Reshaping a minibinder for a Chloroflexota oxygenase-like protein

The surface covered by this binder is a patch of helices and neighbouring loops, where aromatic and aliphatic side chains lie among charged ones. It belongs to the target, a vanillate O-demethylase oxygenase-like C-terminal catalytic domain-containing protein from Chloroflexota. All structures here are computer models of target and binder together, and all outcomes are predictions drawn from them.

Target sequence: MPGFELLDDRAYKVLRAGPYRVKASGPRIVENFLDVGHFPFVHEGILGDRARPEIADYETTTDSNGVLATGVKVFQPDPYATGHGSVVTYTYRVHRPLSASFIKHGEHSFGMLLSVTPHDPVDSSAWMWMAMNYEPESPMVEFQDRIFAQDRPILESQRPELLPLDLQAELHLRSDRTAIAYRRWLREIGVRTGTA

Starting binder sequence: MSRLEILYKIIEKIIDILIELAEKHGNSSGNKDKYRYILYLLYRLEKLYYALRTGGDEFSPEERKKIIIRIFKIIVEIIKLFKKR

Folding the sequences together gives this model.
């Protein structure tokens, strides 16, 4: 699979989570997927630690084919569903307007491909393909279901529901650069579905 | 201290207090989704505040005012959410 080669790698186990039906626009779901900054607030004790909310500087590039963010370092209390905390490094990729992926590497390797199917402008299904090179101590689909359940109220409460592509009020926080790049890329390629 | 610096200190204090309240209520409440969303709004609020603090002259007075208005709108939204059962 272009953009997420772990699905074709024999060293990786592949599991599907979802589909998760959510009352949100597709671009909002993708932007939330790209956001590591909310982990200490929304996924506290799993993907983030409220005592360590800072996101170190990282690299983001954009071209006509998408967005790439590399070197995104995060401390996570349970990054692999193994009960052990560590610092992990994320690589995020966006190749299609409603699809994104990451790979996090550290003690183990875990990747995820998000694919969003819009049913109407503010009603979508999120499909998530997980790939891992290790045996987790708990069922991974249940683990991902719990994580998504924490995101669902956020996604369904965001306003405006359609992702605004006017970046006038957007901030220069380092953790926002991937979201800013995504919005800019959507504007450049002329995506209108789910945007404002 | 300038009036702008006084305002920034007030915003910072409000954010600190609201985080503390959201965590206290989230730990003791059966409405964890509400307090998780409040914490997410506070994360968004910190991002706006940080931009004001570090932006220097990057913002025109009009742009700075819009960001400050946005901050207080989010604060009001959070306070309303605390009042809901």
């Amino acid at each position: 699979m272009p953009g997420f080669e772990l699905l074709d790698d024999r060293a990786y186990k592949v599991l599907r989570a979802g589909p998760y039906r959510v009352k949100a626009s597709g671009p909002r779901i993708v932007e939330n997927f790209l956001d590591v900054g909310h982990f200490p607030f929304v996924h506290e004790g799993i993907l983030g630690d409220r005592a360590r909310p800072e996101i170190a500087d990282y690299e983001t590039t954009t071209d006509s084919n998408g967005v790439l963010a590399t070197g995104v370092k995060v401390f996570q209390p349970d990054p692999y569903a193994t009960g052990h905390g560590s610092v992990v490094t994320y690589t995020y990729r966006v190749h299609r307007p409603l699809s994104a992926s990451f790979i996090k590497h550290g003690e183990h390797s875990f990747g995820m491909l998000l694919s969003v199917t819009p049913h109407d402008p503010v009603d979508s299904s999120a499909w998530m393909w997980m790939a891992m090179n290790y045996e987790p101590e708990s069922p991974m689909v249940e683990f991902q279901d719990r994580i998504f359940a924490q995101d669902r109220p956020i996604l369904e409460s965001q306003r405006p529901e359609l992702l605004p592509l006017d970046l006038q009020a957007e901030l220069h926080l380092r953790s926002d650069r991937t979201a800013i790049a995504y919005r800019r890329w959507l504007r450049e390629i002329g995506v209108r579905t789910g945007t404002a | 201290m300038s009036r702008l610096e006084i305002l920034y200190k007030i915003i910072e204090k409000i954010i600190d207090i609201l985080i503390e309240l959201a965590e206290k209520h989230g730990n003791s409440s059966g409405n964890k989704d509400k307090y998780r969303y409040i914490l997410y709004l506070l994360y968004r609020l910190e991002k706006l505040y940080y931009a004001l603090r570090t932006g220097g002259d990057e913002f025109s007075p009009e742009e700075r005012k819009k960001i400050i208005i946005r901050i207080f709108k989010i604060i009001v939204e959070i306070i309303k959410l605390f009042k809901k059962r």

The binder is an 85-residue helical protein that initially meets the target mostly through its second helix. Each mutant is made from the parent, meaning the best design so far, and compared with it.

1. Problem: On binder helix 2, Y37 rests against target I154 and S157 and hydrogen-bonds to the S157 backbone. Binder Y43 hydrogen-bonds to target D35 and lies against G37, H38 and F41. What does Y37M/Y43N do? Solution: The mutant is predicted to bind worse, and the parent stays. The model cannot place it reliably. Removing both rings probably costs too much contact surface, though either replacement could be responsible.

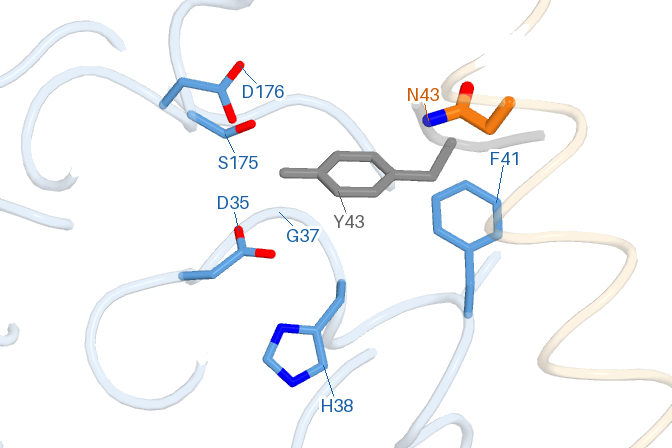
Y43N near target D35, G37, H38 and F41, with the old side chain gray, the new one orange and target residues blue. Each close-up shows one of several predicted models, with close polar atoms joined by dashes; some don't hold up in repeat predictions, and the text doesn't count them.

2. Problem: E23, on binder helix 1, forms a salt bridge with target R50, while binder Y37 covers target I154 and S157. How does E23R/Y37S fare? Solution: It is expected to be a weaker binder and is dropped. No dependable docking emerges. Arginine may repel target R50, and serine may be too small to cover the tyrosine's patch.

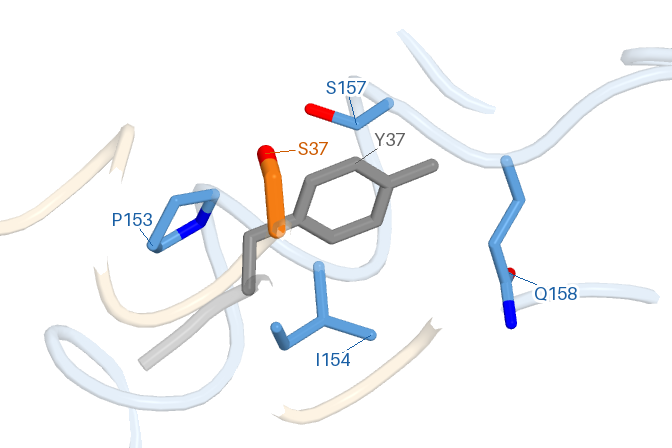
Y37S, laid onto the parent's pose, near target P153, I154, S157 and Q158.

3. Problem: Binder L39, on helix 2, leans against target F41. What follows from L39Y? Solution: The modelled interface deteriorates, so leucine stays. The mutant's position on the target is uncertain, but this lone replacement suggests that a long, rigid phenol fits poorly where a compact aliphatic group sits.

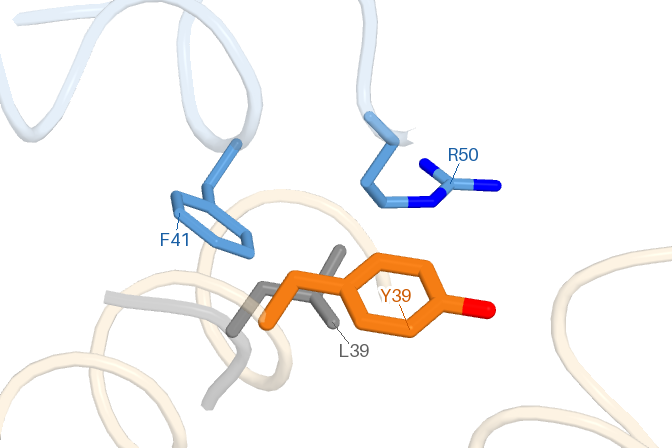
L39Y beside target F41 and R50.

4. Problem: Binder R36, on helix 2, lies against target Q150. What is the effect of R36M? Solution: The mutant is predicted to bind far better and becomes the parent. Methionine keeps the Q150 contact and adds target P153. Elsewhere, binder K47 reaches target S175, and binder Y37 loses its backbone hydrogen bond. A flexible, nonpolar chain probably suits the proline ring and avoids the cost of partly burying a charge.

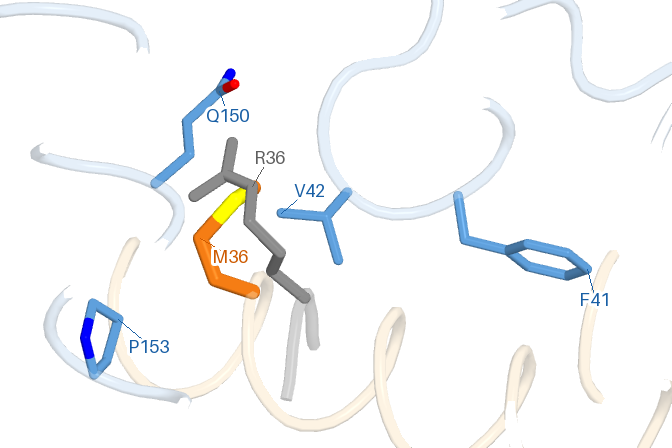
R36M among target F41, V42, Q150 and P153.

5. Problem: Binder L42 and E46, a turn apart on helix 2, both touch target F41. How does L42D/E46Y compare? Solution: The modelled interface improves, and both replacements carry forward. Both new residues still meet F41, while binder D42 adds a salt bridge to target R50 and binder Y46 extends to target P53. Either could explain the gain, which comes even though binder Y40 loses its hydrogen bond to target Q158 and binder K47 slips off target L173 and S175.

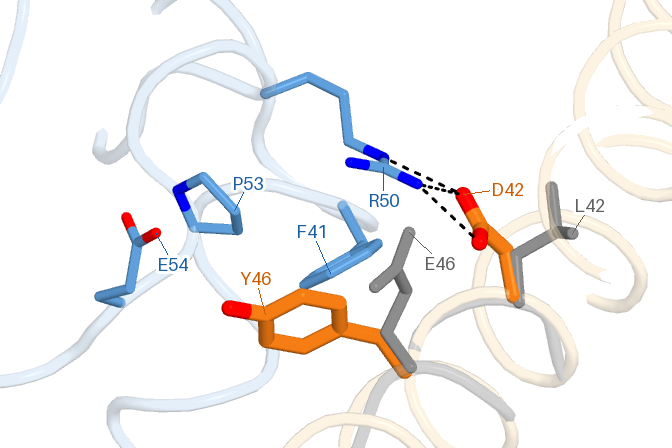
E46Y and L42D near target F41, R50, P53 and E54.

6. Problem: Binder I19, on helix 1, has no lasting target contact, binder Y37 rests on target S157, and K66, on binder helix 3, grazes target A169. What comes of I19L/Y37I/K66R? Solution: This mutant is a better predicted binder and takes over as parent. Binder L19 still lacks a steady partner, and I37 keeps the S157 contact. Binder R66 hydrogen-bonds to the target's A169 backbone and lies along L171, plausibly thanks to arginine's reach. Binder L39 also gains target V42, and binder Y46 hydrogen-bonds to target E54. No single replacement can take the credit.

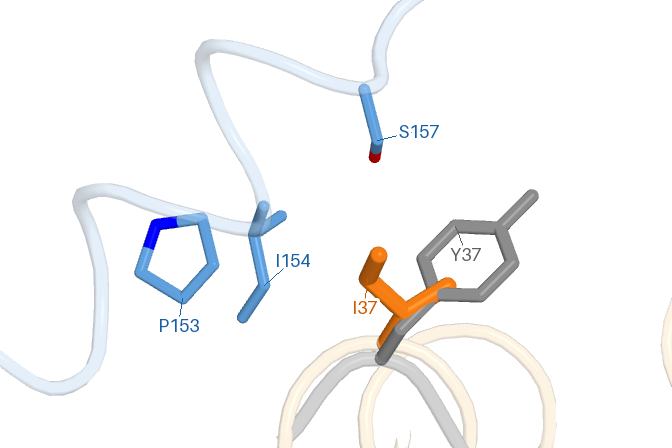
Y37I beside target P153, I154 and S157.

7. Problem: On helix 2, binder L39 touches target F41 and V42, and binder Y40 nestles against target H38, V42 and I154. Binder K47 meets target S175 and pairs with D176. What happens with L39I/Y40D/K47I? Solution: A much weaker binder is expected, and the parent stands. The binder shifts on the target. Its I39 keeps both partners, but D40 retains only I154, and I47 merely brushes the target loop. Likely costs are the lost salt bridge and a short, charged group in a largely nonpolar spot.

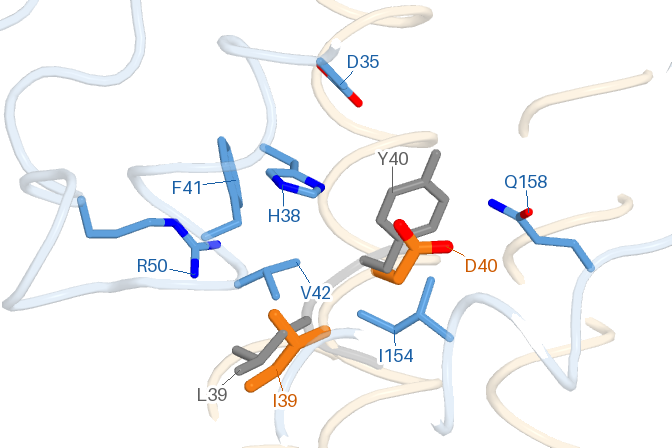
Y40D and L39I near target H38, F41, V42 and I154.

8. Problem: Binder E63, on helix 3, lies against target L171. What does E63L change? Solution: Predicted binding is about the same, and glutamate is retained. The new leucine hardly reaches L171, which may be why its greater hydrophobicity brings no benefit.

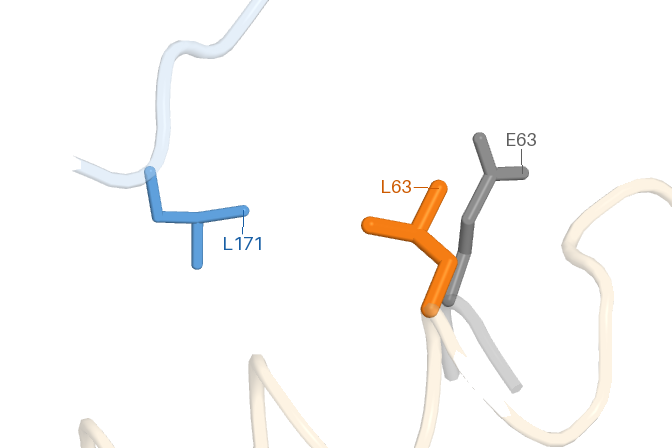
E63L beside target L171.

9. Problem: On helix 2, binder D33 touches target P153, and binder Y43 sits against target G37, H38 and F41 while hydrogen-bonding to D35. How does D33Y/Y43R perform? Solution: It is a far poorer predicted binder and is set aside, with no trustworthy placement on the target. Arginine could in principle pair with D35, but probably cannot reproduce the ring's fit. The added bulk at binder position 33 may also matter.

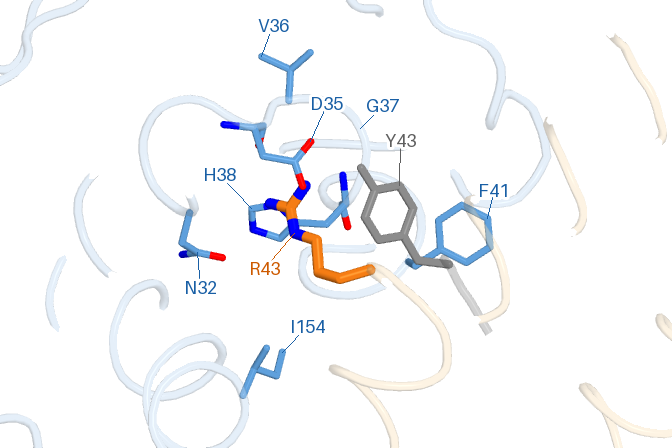
Y43R, laid onto the parent's pose, near target D35, G37, H38 and F41.

10. Problem: Binder K47 touches target S175 and forms a salt bridge with D176, while binder R66 holds target A169 and L171. What results from K47R/R66S? Solution: The mutant is predicted to bind worse, leaving the parent in place. Binder R47 preserves the salt bridge but loses S175, and binder S66 has no stable partner. Shortening residue 66 is a plausible cause, which a new hydrogen bond from binder R70 to the target's L171 backbone may not offset.

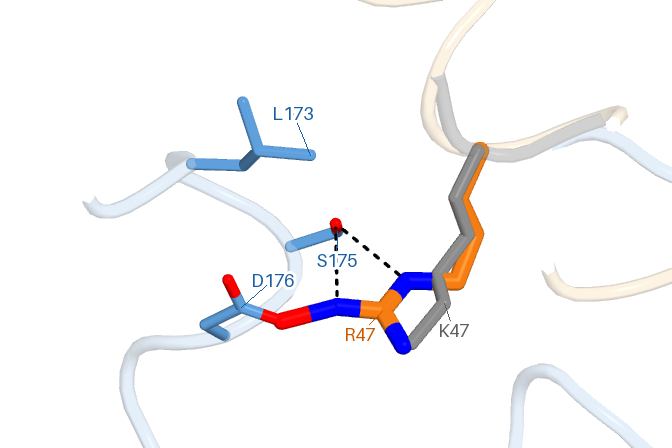
K47R near target L173, S175 and D176.

11. Problem: Binder Y43 hydrogen-bonds to target D35 through its hydroxyl. Binder Y46 spans target F41 and P53 and hydrogen-bonds to E54. What is the outcome of Y43F/Y46I? Solution: The modelled interface deteriorates sharply, so both tyrosines stay. Binder F43 keeps target H38 but leaves D35, G37 and F41 for I154 and Q158, while binder I46 touches only F41. Neither new side chain can hydrogen-bond, suggesting that one or both hydroxyls help seat the helix.

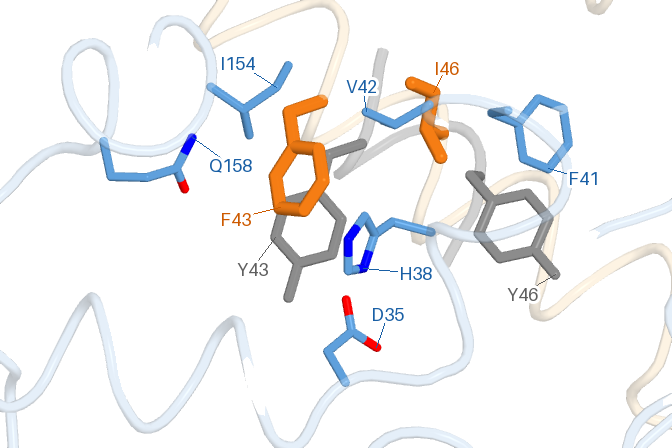
Y43F and Y46I, with the parent laid onto the new pose, near target D35, H38, F41, I154 and Q158.

12. Problem: Binder I37 rests on target S157, and binder Y43 occupies its site by target D35, G37, H38 and F41. Where does I37Y/Y43T lead? Solution: Predicted binding is far worse, and the mutant is discarded. The binder moves, putting its Y37 against target R159 and its T43 against target F41 and I154. Since earlier parents tolerated Y37, threonine is the likelier cause: it has a hydroxyl but lacks tyrosine's reach and broad ring.

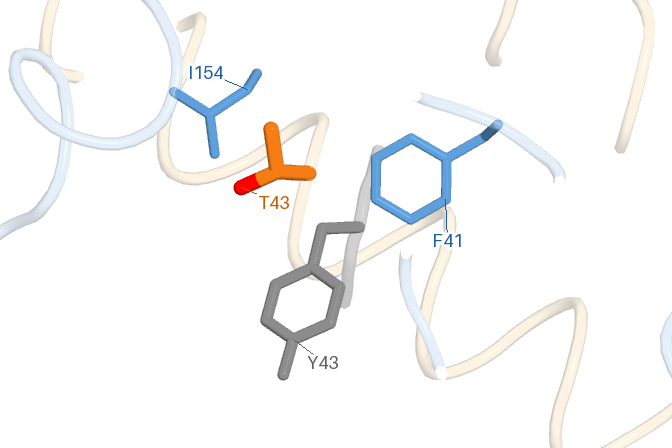
Y43T, with the parent laid onto the new pose, near target F41 and I154.

13. Problem: In the parent, E12 on binder helix 1 forms a salt bridge with target R50. What does E12H do? Solution: The prediction is essentially unchanged, and the parent is kept. Binder H12 hydrogen-bonds to R50, and binder D16 takes up a salt bridge with it. This target arginine seems able to swap partners at little cost.

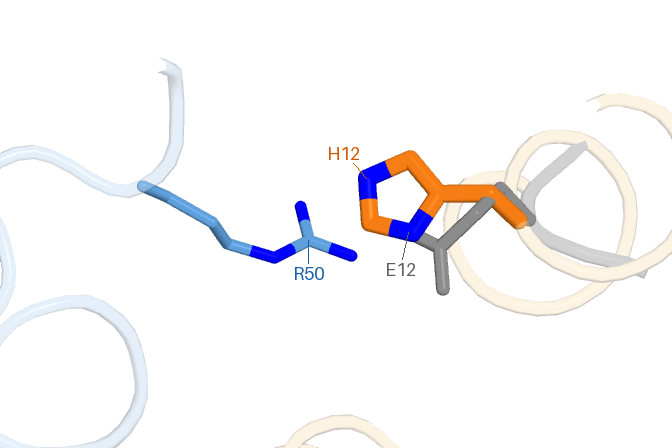
E12H beside target R50.

14. Problem: Binder Y50, on helix 2, lies against target E54. What is the effect of Y50N? Solution: The mutant is expected to bind about as well as the parent, which remains. Asparagine makes no lasting target contact, and binder Y46 loses its hydrogen bond to E54. These contacts with E54 apparently contribute little.

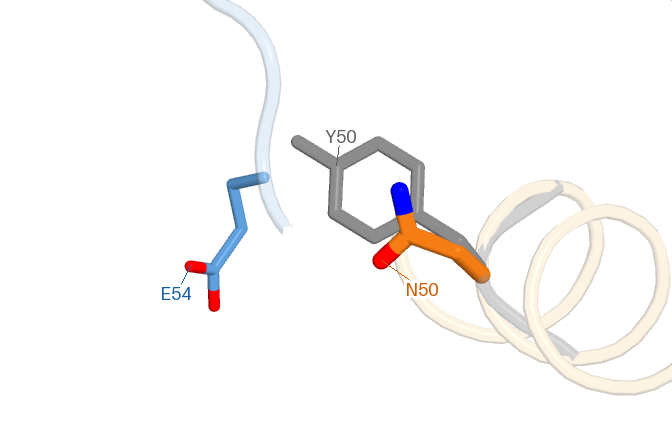
Y50N beside target E54.

15. Problem: Binder K47 meets target S175 and pairs with D176. How does K47F fare? Solution: It is a poorer predicted binder, so lysine stays. Phenylalanine finds target F41, P53 and L173 but gives up the salt bridge. The new nonpolar contacts evidently do not compensate, which suggests that a positive charge suits this spot beside D176.

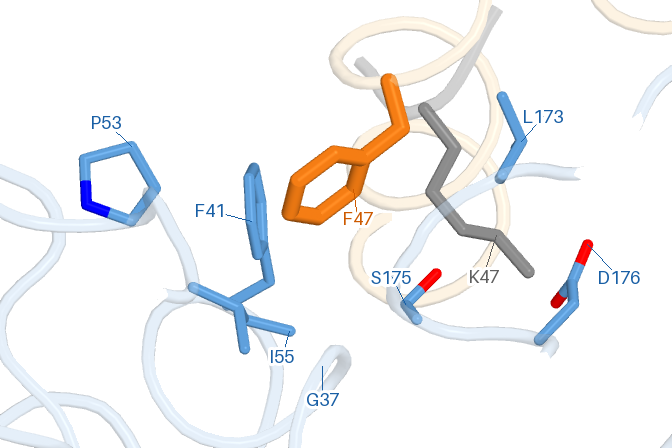
K47F near target F41, P53, L173, S175 and D176.

16. Problem: Binder G26, on helix 1, has no steady target contact. Binder D42 touches target F41 and forms a salt bridge with R50. What comes of G26E/D42I? Solution: A stronger binder is expected, and it becomes the parent. Binder E26 also stays clear of the target, while I42 keeps F41 without the salt bridge. Binder L19 now meets target R50, binder M36 trades target V42 for I154, and binder I37 adds target P153. Isoleucine may suit the F41 ring better, or glutamate may steady the helix more than glycine does.

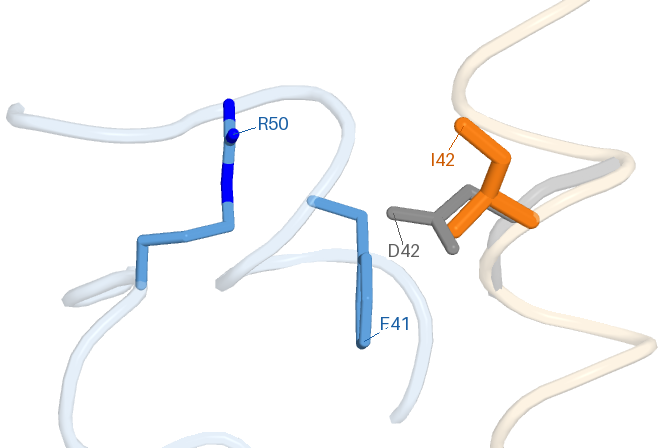
D42I near target F41 and R50.

That last mutant is the best design overall. It carries I19L/G26E/R36M/Y37I/L42I/E46Y/K66R relative to the start, has a confidently modelled interface and is predicted to bind far better than the starting binder.

Final binder sequence: MSRLEILYKIIEKIIDILLELAEKHENSSGNKDKYMIILYLIYRLYKLYYALRTGGDEFSPEERKRIIIRIFKIIVEIIKLFKKR

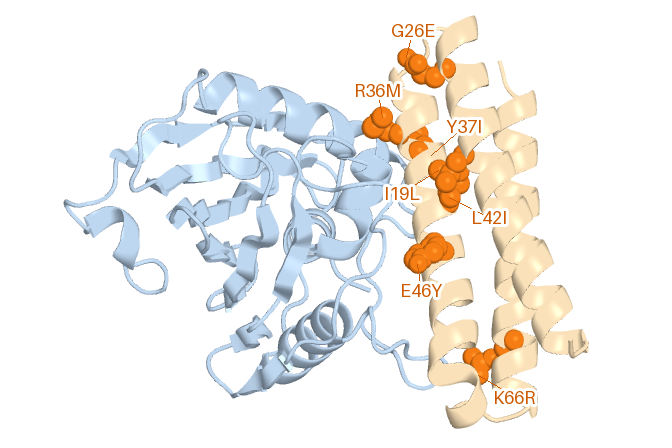
The whole final complex, with the target pale blue, the binder pale orange and side chains that differ from the start as orange spheres.

What does this target want from a binder? The predictions favor a largely nonpolar face on helix 2, with a few well-placed polar groups. The clearest evidence is for methionine at binder position 36, against target Q150, P153 and I154. Binder Y43 offers a ring to target G37, H38 and F41 and a hydroxyl to D35, and binder Y40 covers target H38, V42 and I154. Every mutant lacking either tyrosine fares worse, although each also carries another replacement.

Around this core, the favored design has aliphatic side chains at binder positions 37, 39 and 42, with Y46 spanning target F41 and P53. Binder K47 supplies a positive charge for target D176, and binder R66 reaches target L171 and the A169 backbone. Binder positions 12, 50 and 63 tolerate the replacements tried, and no particular salt bridge to target R50 appears essential.

The predictions argue against tyrosine at binder position 39, phenylalanine at 47 and a return to arginine at 36. With less certainty, they also discourage replacing Y40 or Y43, or shortening the side chain at 46 or 66.